# Pairing a minibinder with the strands of a SufBD core domain

A site made mostly of β-strands poses a double chemical problem: a binder must satisfy backbone hydrogen-bonding groups while fitting its side chains among a mixture of greasy and polar neighbours. Here that site belongs to a bacterial SUF system FeS cluster assembly SufBD core domain-containing protein, and the binder is an 87-residue miniprotein.

Target sequence: MVLDKPGKKDLVVDFGREGEEVEVLGLVIADQPGDYYLKILVDHKIGKTFGRVMVRGIAKNGAKIQVEGMIKIVKDANGVDDFLEMRLLLLDAKSQAVAEPKLEIEANEVKASHAATVGKIDDEELFYLQSRGIKQGEAEKLIVTGFLNQVIDKIEDPIVKSKLKAVEY

Starting binder: HRKVKLKVELDKTGENEGTVLIQTEDGVNGLKLPYKLVEKDDKKYLFTESKIRPRANGSLDAESAPGVLLELNDDGKSITLDVDDNN

Predicted complex (target, then binder):
Amino acid sequence: MVLDKPGKKDLVVDFGREGEEVEVLGLVIADQPGDYYLKILVDHKIGKTFGRVMVRGIAKNGAKIQVEGMIKIVKDANGVDDFLEMRLLLLDAKSQAVAEPKLEIEANEVKASHAATVGKIDDEELFYLQSRGIKQGEAEKLIVTGFLNQVIDKIEDPIVKSKLKAVEY
Amino acid sequence: HRKVKLKVELDKTGENEGTVLIQTEDGVNGLKLPYKLVEKDDKKYLFTESKIRPRANGSLDAESAPGVLLELNDDGKSITLDVDDNN
Repeated sequence: MVLDKPGKKDLVVDFGREGEEVEVLGLVIADQPGDYYLKILVDHKIGKTFGRVMVRGIAKNGAKIQVEGMIKIVKDANGVDDFLEMRLLLLDAKSQAVAEPKLEIEANEVKASHAATVGKIDDEELFYLQSRGIKQGEAEKLIVTGFLNQVIDKIEDPIVKSKLKAVEY
Repeated sequence: HRKVKLKVELDKTGENEGTVLIQTEDGVNGLKLPYKLVEKDDKKYLFTESKIRPRANGSLDAESAPGVLLELNDDGKSITLDVDDNN
């Protein structure tokens, strides 16, 4: 799931059988003004199902991003294991990012948790690269590329992966 | 040691519950979390199931937790948290 233009994308993922494993990959590439909304719902209606949600986003040039991720586990769907991770990176002070992690758990014997990070590029990473002779603009591109590649490298479709790796930040 | 003041906007879905938007004062970094309002000893708290860690580099981290009380400042529009020095 990739959101690279202002607008909204919703994804609902559910499970068809016990033992099913799903990995949900989300990218928000927000490099122009406007509102970007990504919503992901992983709905465990069947027990002994396994999920991982990984979202990474960047915002610059006045972009406003919001990522909502929900893990829902219905009553009696025991043995579920799921994890929601959202990381949003701000590339300038004109942009905004909001992470909204949500859990709706109605079953008792499950493992479900989340982690979210919203922040700017780490000054120590910039300093390290610049101390190695890399100009600030190029150092920022390297950090952003590495940040997004942690999701992009997991994409199985080689056409989609190649297209995403060709994007400059 | 260090403390940071974060802006709070409440979107009520019921008398004592809703979603809270927690942002850095410049409005750049934000987290939106479900909350329940708790009053005790003339103070107001937001009960959430996420631990919030403002980082020394200005990031906001959140992770699931059993239950966390966030004390509303007297202005009703902010909270004050310790900065996590674990960089």

All structures and effects on binding described here come from computation rather than measurement. Residues belong to the binder unless marked as the target's.

At the start, loop residue V28 and strand 3 residues G30 and K32 pair their backbones with target A97 and A99. On strand 6, L60, A62 and S64 pair with target V118, A116 and H114. Each step mutates the working design, the best one so far.

## Strand 3, its loop and strand 6

Step 1 makes N29I on strand 3, and predicted affinity increases. The asparagine rests against target V118 alone, whereas isoleucine also reaches target L90, G119 and K120. A branched hydrocarbon probably covers this largely nonpolar patch better than an amide does. N29I enters the working design.

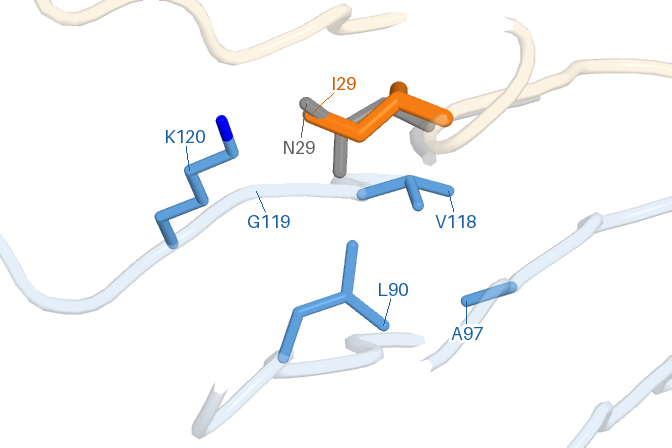
N29I beside target L90, V118, G119 and K120, with the old side chain gray, the new one orange and target residues blue. In every panel, a dashed line is a polar contact in that particular model; the description keeps to bonds found in a majority of the models.

In step 2, the loop mutation V28K leaves predicted binding about level. Lysine trades contact with target L90 for packing against target A93 and a hydrogen bond to its backbone. The exchange appears even, and V28 stays.

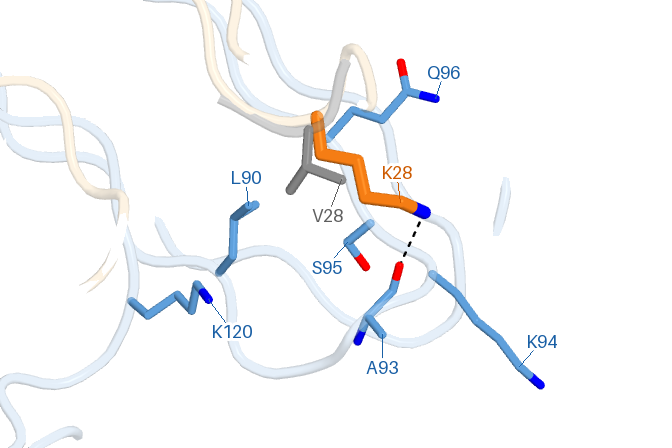
V28K with target L90, A93 and K120.

Step 3 combines L33V on strand 3 with S64N on strand 6, and the variant is predicted to bind more weakly. The shorter valine loses target P101. Asparagine reaches target L103, but gives up serine's packing on target S113 and its side-chain hydrogen bond to the target H114 backbone. Either mutation could be responsible, and neither is kept.

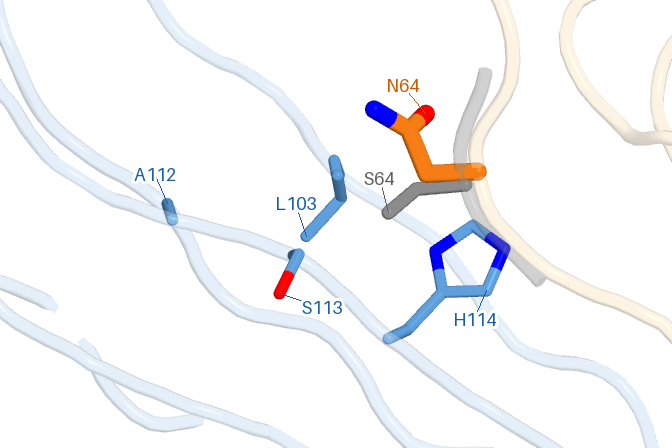
S64N with target L103, S113 and H114.

With L33I in step 4, predicted affinity hardly moves. Isoleucine still meets target P101, suggesting that an aliphatic chain of leucine's size suffices. The working design retains L33.

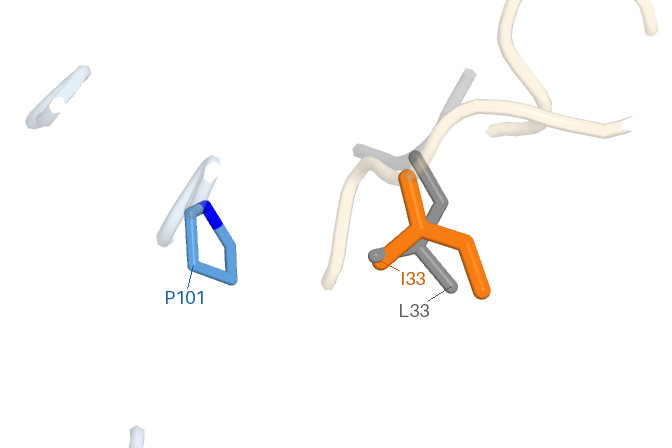
L33I beside target P101.

Step 5 pairs V28D with E63I on strand 6, and the result is comparable by the score. Aspartate keeps contact with target L90 and adds a salt bridge to target K120, whose benefit may be offset by the cost of shedding water. Position 63 only grazes the target with either side chain. Both mutations are set aside.

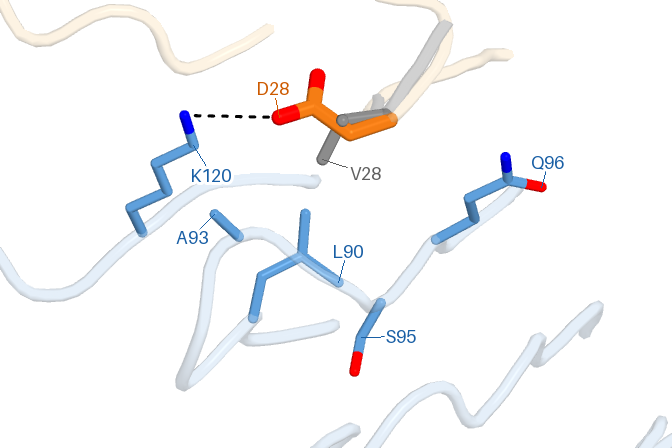
V28D with target L90, Q96 and K120.

L60N and S64L, together in step 6, are predicted to destabilize the complex greatly. Position 60 keeps its backbone pairing with target V118. Leucine 64 lies against target L103 and S113, but the packing and hydrogen bonds with target H114 disappear. Its bulk may pry the strands apart, though L60N could share the blame. The pair is dropped.

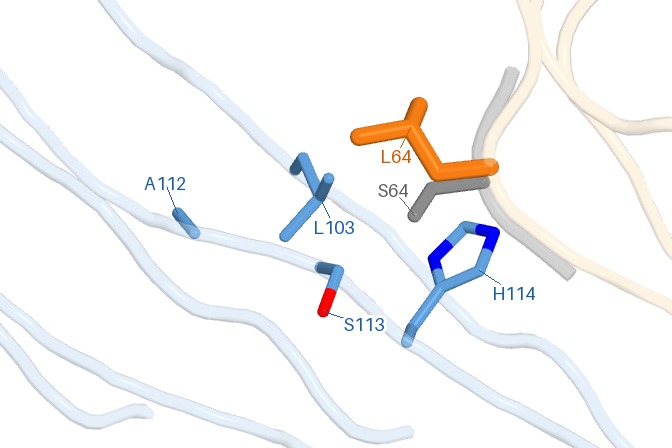
S64L with target L103, S113 and H114.

Step 7 joins V28D to S59I on strand 6, and predicted affinity decreases. This time aspartate loses target L90 and forms no salt bridge, while isoleucine settles against target G119, which serine only brushes. Since step 5 tolerates V28D, suspicion falls on S59I or on the combination. Neither is carried forward.

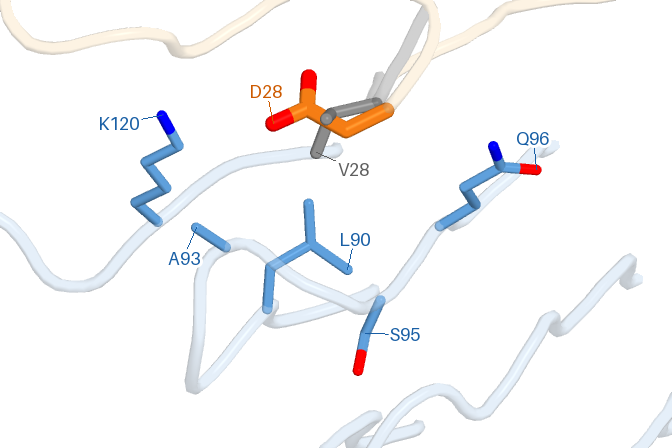
V28D with target L90, A93 and K120.

In step 8, I29M and S59Q make little difference to predicted binding. Methionine covers target L90, V118 and G119 but misses target K120, and glutamine gains packing on target T117 and G119. Position 29 seems to accept another hydrophobic chain, although opposing effects could cancel. The working design is unchanged.

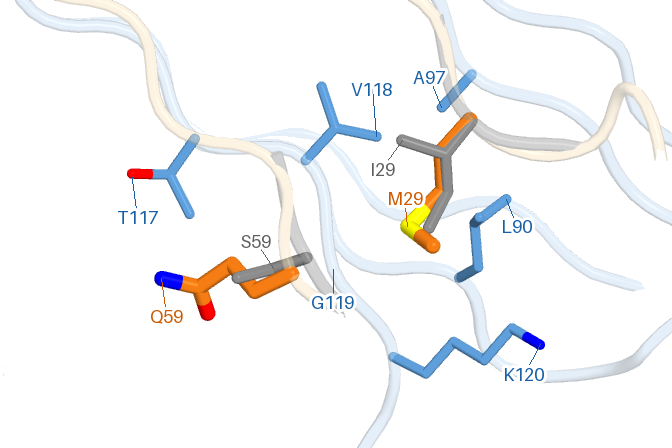
I29M and S59Q with target L90, T117, V118, G119 and K120.

## Along the paired strands

Step 9 places L60Y and A62T on strand 6, a combination that is inferior by the score. Backbone pairing survives, and the larger side chains add contact with target V118 and A116, respectively. However, I29 loses target G119, and S64 loses a backbone hydrogen bond to target H114. Crowding is plausible but cannot be assigned to either mutation, and both are discarded.

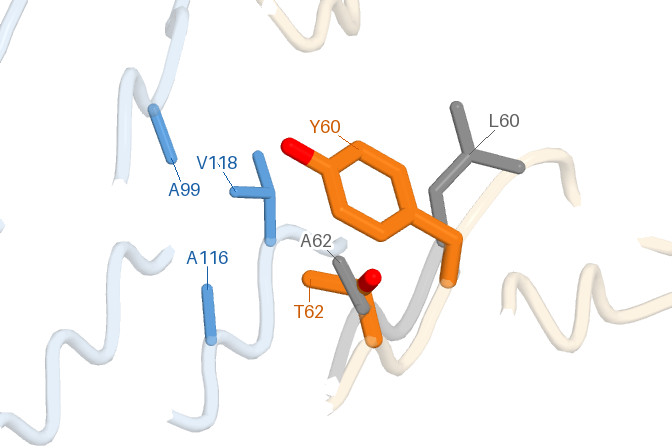
L60Y and A62T with target A99, A116 and V118.

On strand 3, step 10 makes L31W and P34L, which are predicted to diminish binding sharply. Where leucine 31 only skims the surface, tryptophan presses on target A99, P101, A116 and V118. Position 34 loses its contact with target K102. The indole may be too large for this space, or removing proline may alter the strand's shape. L31 and P34 remain.

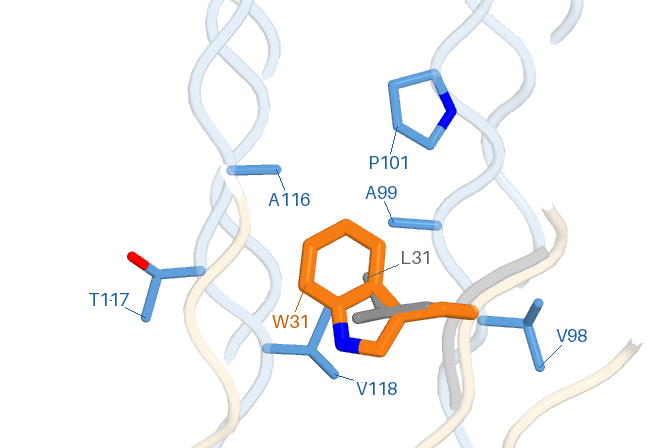
L31W with target A99, P101, A116 and V118.

Step 11 introduces K32F, and the binder is predicted to bind more weakly. Phenylalanine touches target Q66, V98 and E100 just as lysine does, so the contacts alone do not explain the drop. Losing a positive charge near target E100 may matter, and K32 stays.

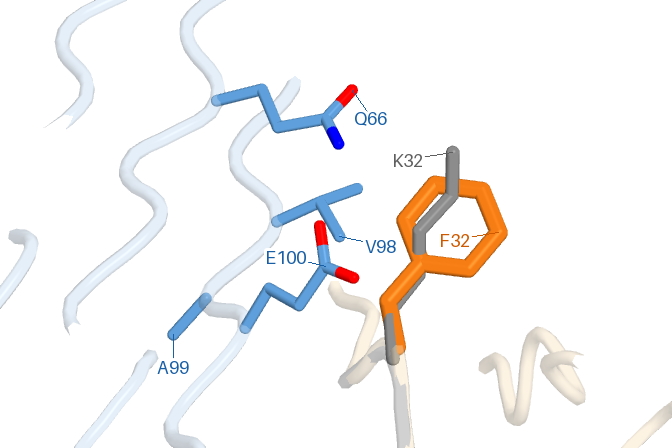
K32F with target Q66, V98 and E100.

For L33R with E63R in step 12, predicted affinity decreases. Arginine 33 keeps contact with target P101 and hydrogen-bonds to its backbone, while arginine 63 gains packing on target A115. Placing a charge where leucine sat may cost more than these contacts repay, but the mutations are not tested separately. Neither is kept.

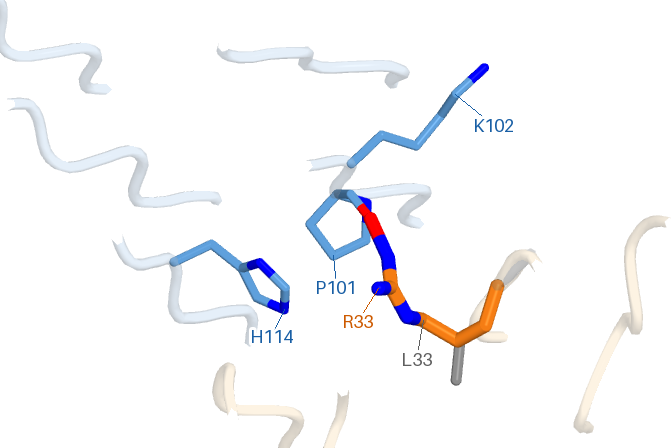
L33R with target P101, K102 and H114.

## Around target H114, Q96 and E100

Step 13 makes E63I alone, with essentially no change in predicted binding. Like glutamate, isoleucine scarcely reaches target H114. D61 loses its packing on target T117, as in several other neutral steps, so that contact seems dispensable. E63 is retained.

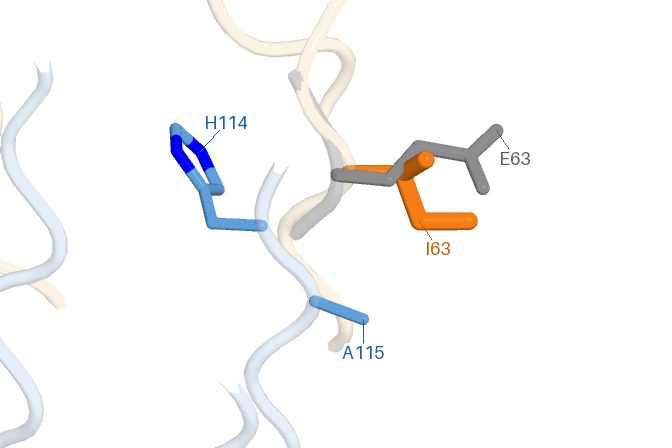
E63I with target H114 and A115.

S50D on strand 5, in step 14, is about equal by the score. Aspartate preserves serine's hydrogen bond to target H114 and adds packing there, while S64 loses a backbone hydrogen bond to the same histidine. Either small polar residue appears adequate, and S50 stays.

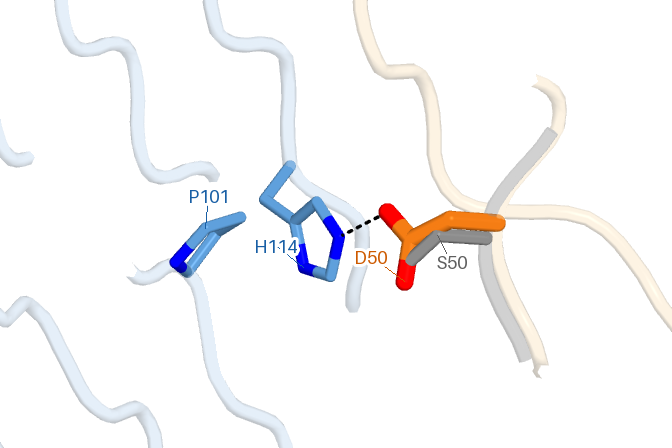
S50D with target P101 and H114.

Step 15 brings the loop mutation G27Q, and predicted affinity holds roughly steady. A glancing contact with target Q96 becomes a hydrogen bond from the binder's backbone, but the new side chain finds no partner. It is not adopted.

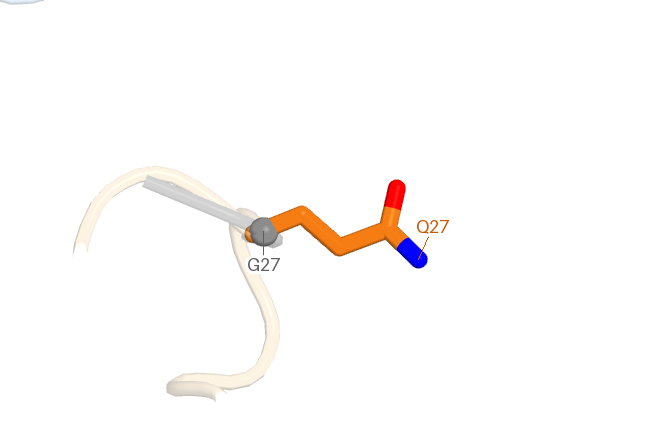
G27Q, with no target residue close enough to be drawn.

In step 16, K32Y is predicted to diminish binding. Tyrosine preserves the contacts with target Q66, V98 and E100 and the pairing with target A99. Both aromatic replacements thus fall short, consistent with a preference for a flexible, positive chain beside target E100. K32 again remains.

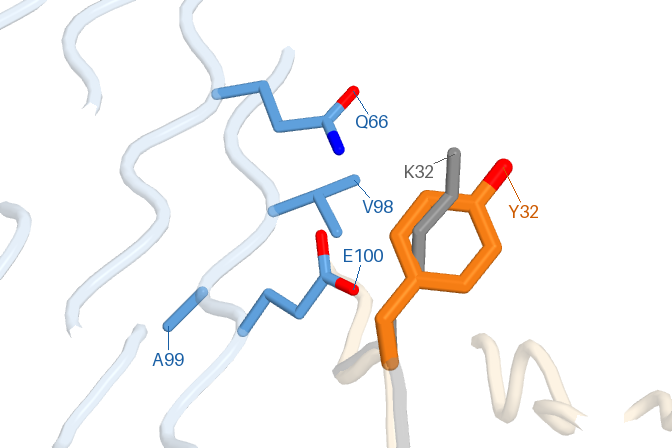
K32Y with target Q66, V98 and E100.

Step 17 combines the loop mutations E49D and A56P, and the binder is predicted to bind more tightly. Position 49 only brushes target H114 before and after, and position 56 makes no lasting target contact, so the contacts do not explain the gain. Proline may stiffen the loop leading into strand 6, but neither mutation can be credited alone. Both enter the working design.

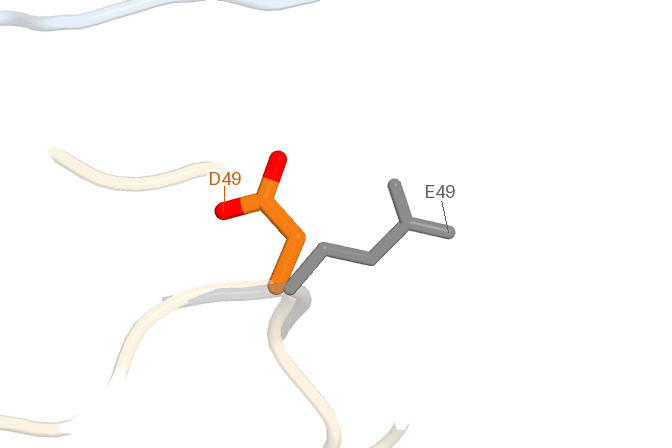
E49D, with no target residue near enough to be shown.

## The whole interface

The best design carries N29I, E49D and A56P. It is predicted to bind far more tightly than the starting binder, and its interface is modelled with confidence. The original strand pairing persists, and D26 forms a salt bridge with target K120.

Final binder: HRKVKLKVELDKTGENEGTVLIQTEDGVIGLKLPYKLVEKDDKKYLFTDSKIRPRPNGSLDAESAPGVLLELNDDGKSITLDVDDNN

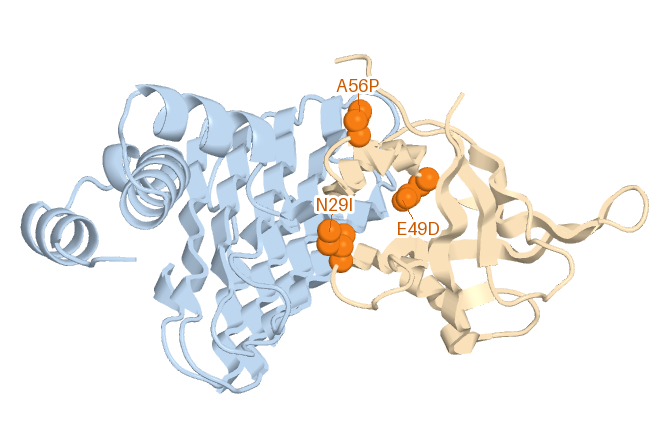
The final complex, with the target pale blue, the binder pale orange and side chains that differ from the start as orange spheres.

The predictions favor a binder that pairs its backbone with target A97 and A99 through positions 28, 30 and 32, and with target V118, A116 and H114 through positions 60, 62 and 64. On that frame, the clearest preferences are a hydrophobic chain at 29, against target L90 and V118, and lysine over an aromatic ring at 32. Leucine or isoleucine at 33 suits target P101, and a small hydrogen-bonding residue at 50 suits target H114. Evidence from paired mutations also favors serine at 64, and D49 together with P56 in the loops.

Positions 27, 28 and 63 tolerate some substitutions without predicted benefit. The paired mutations argue, more tentatively, against extra bulk at 31, 60, 62 or 64, a shorter or charged chain at 33, and the loss of P34. Along these strands, added contact often comes with lower predicted affinity, so the predictions favor side chains that fit the space the paired backbones leave.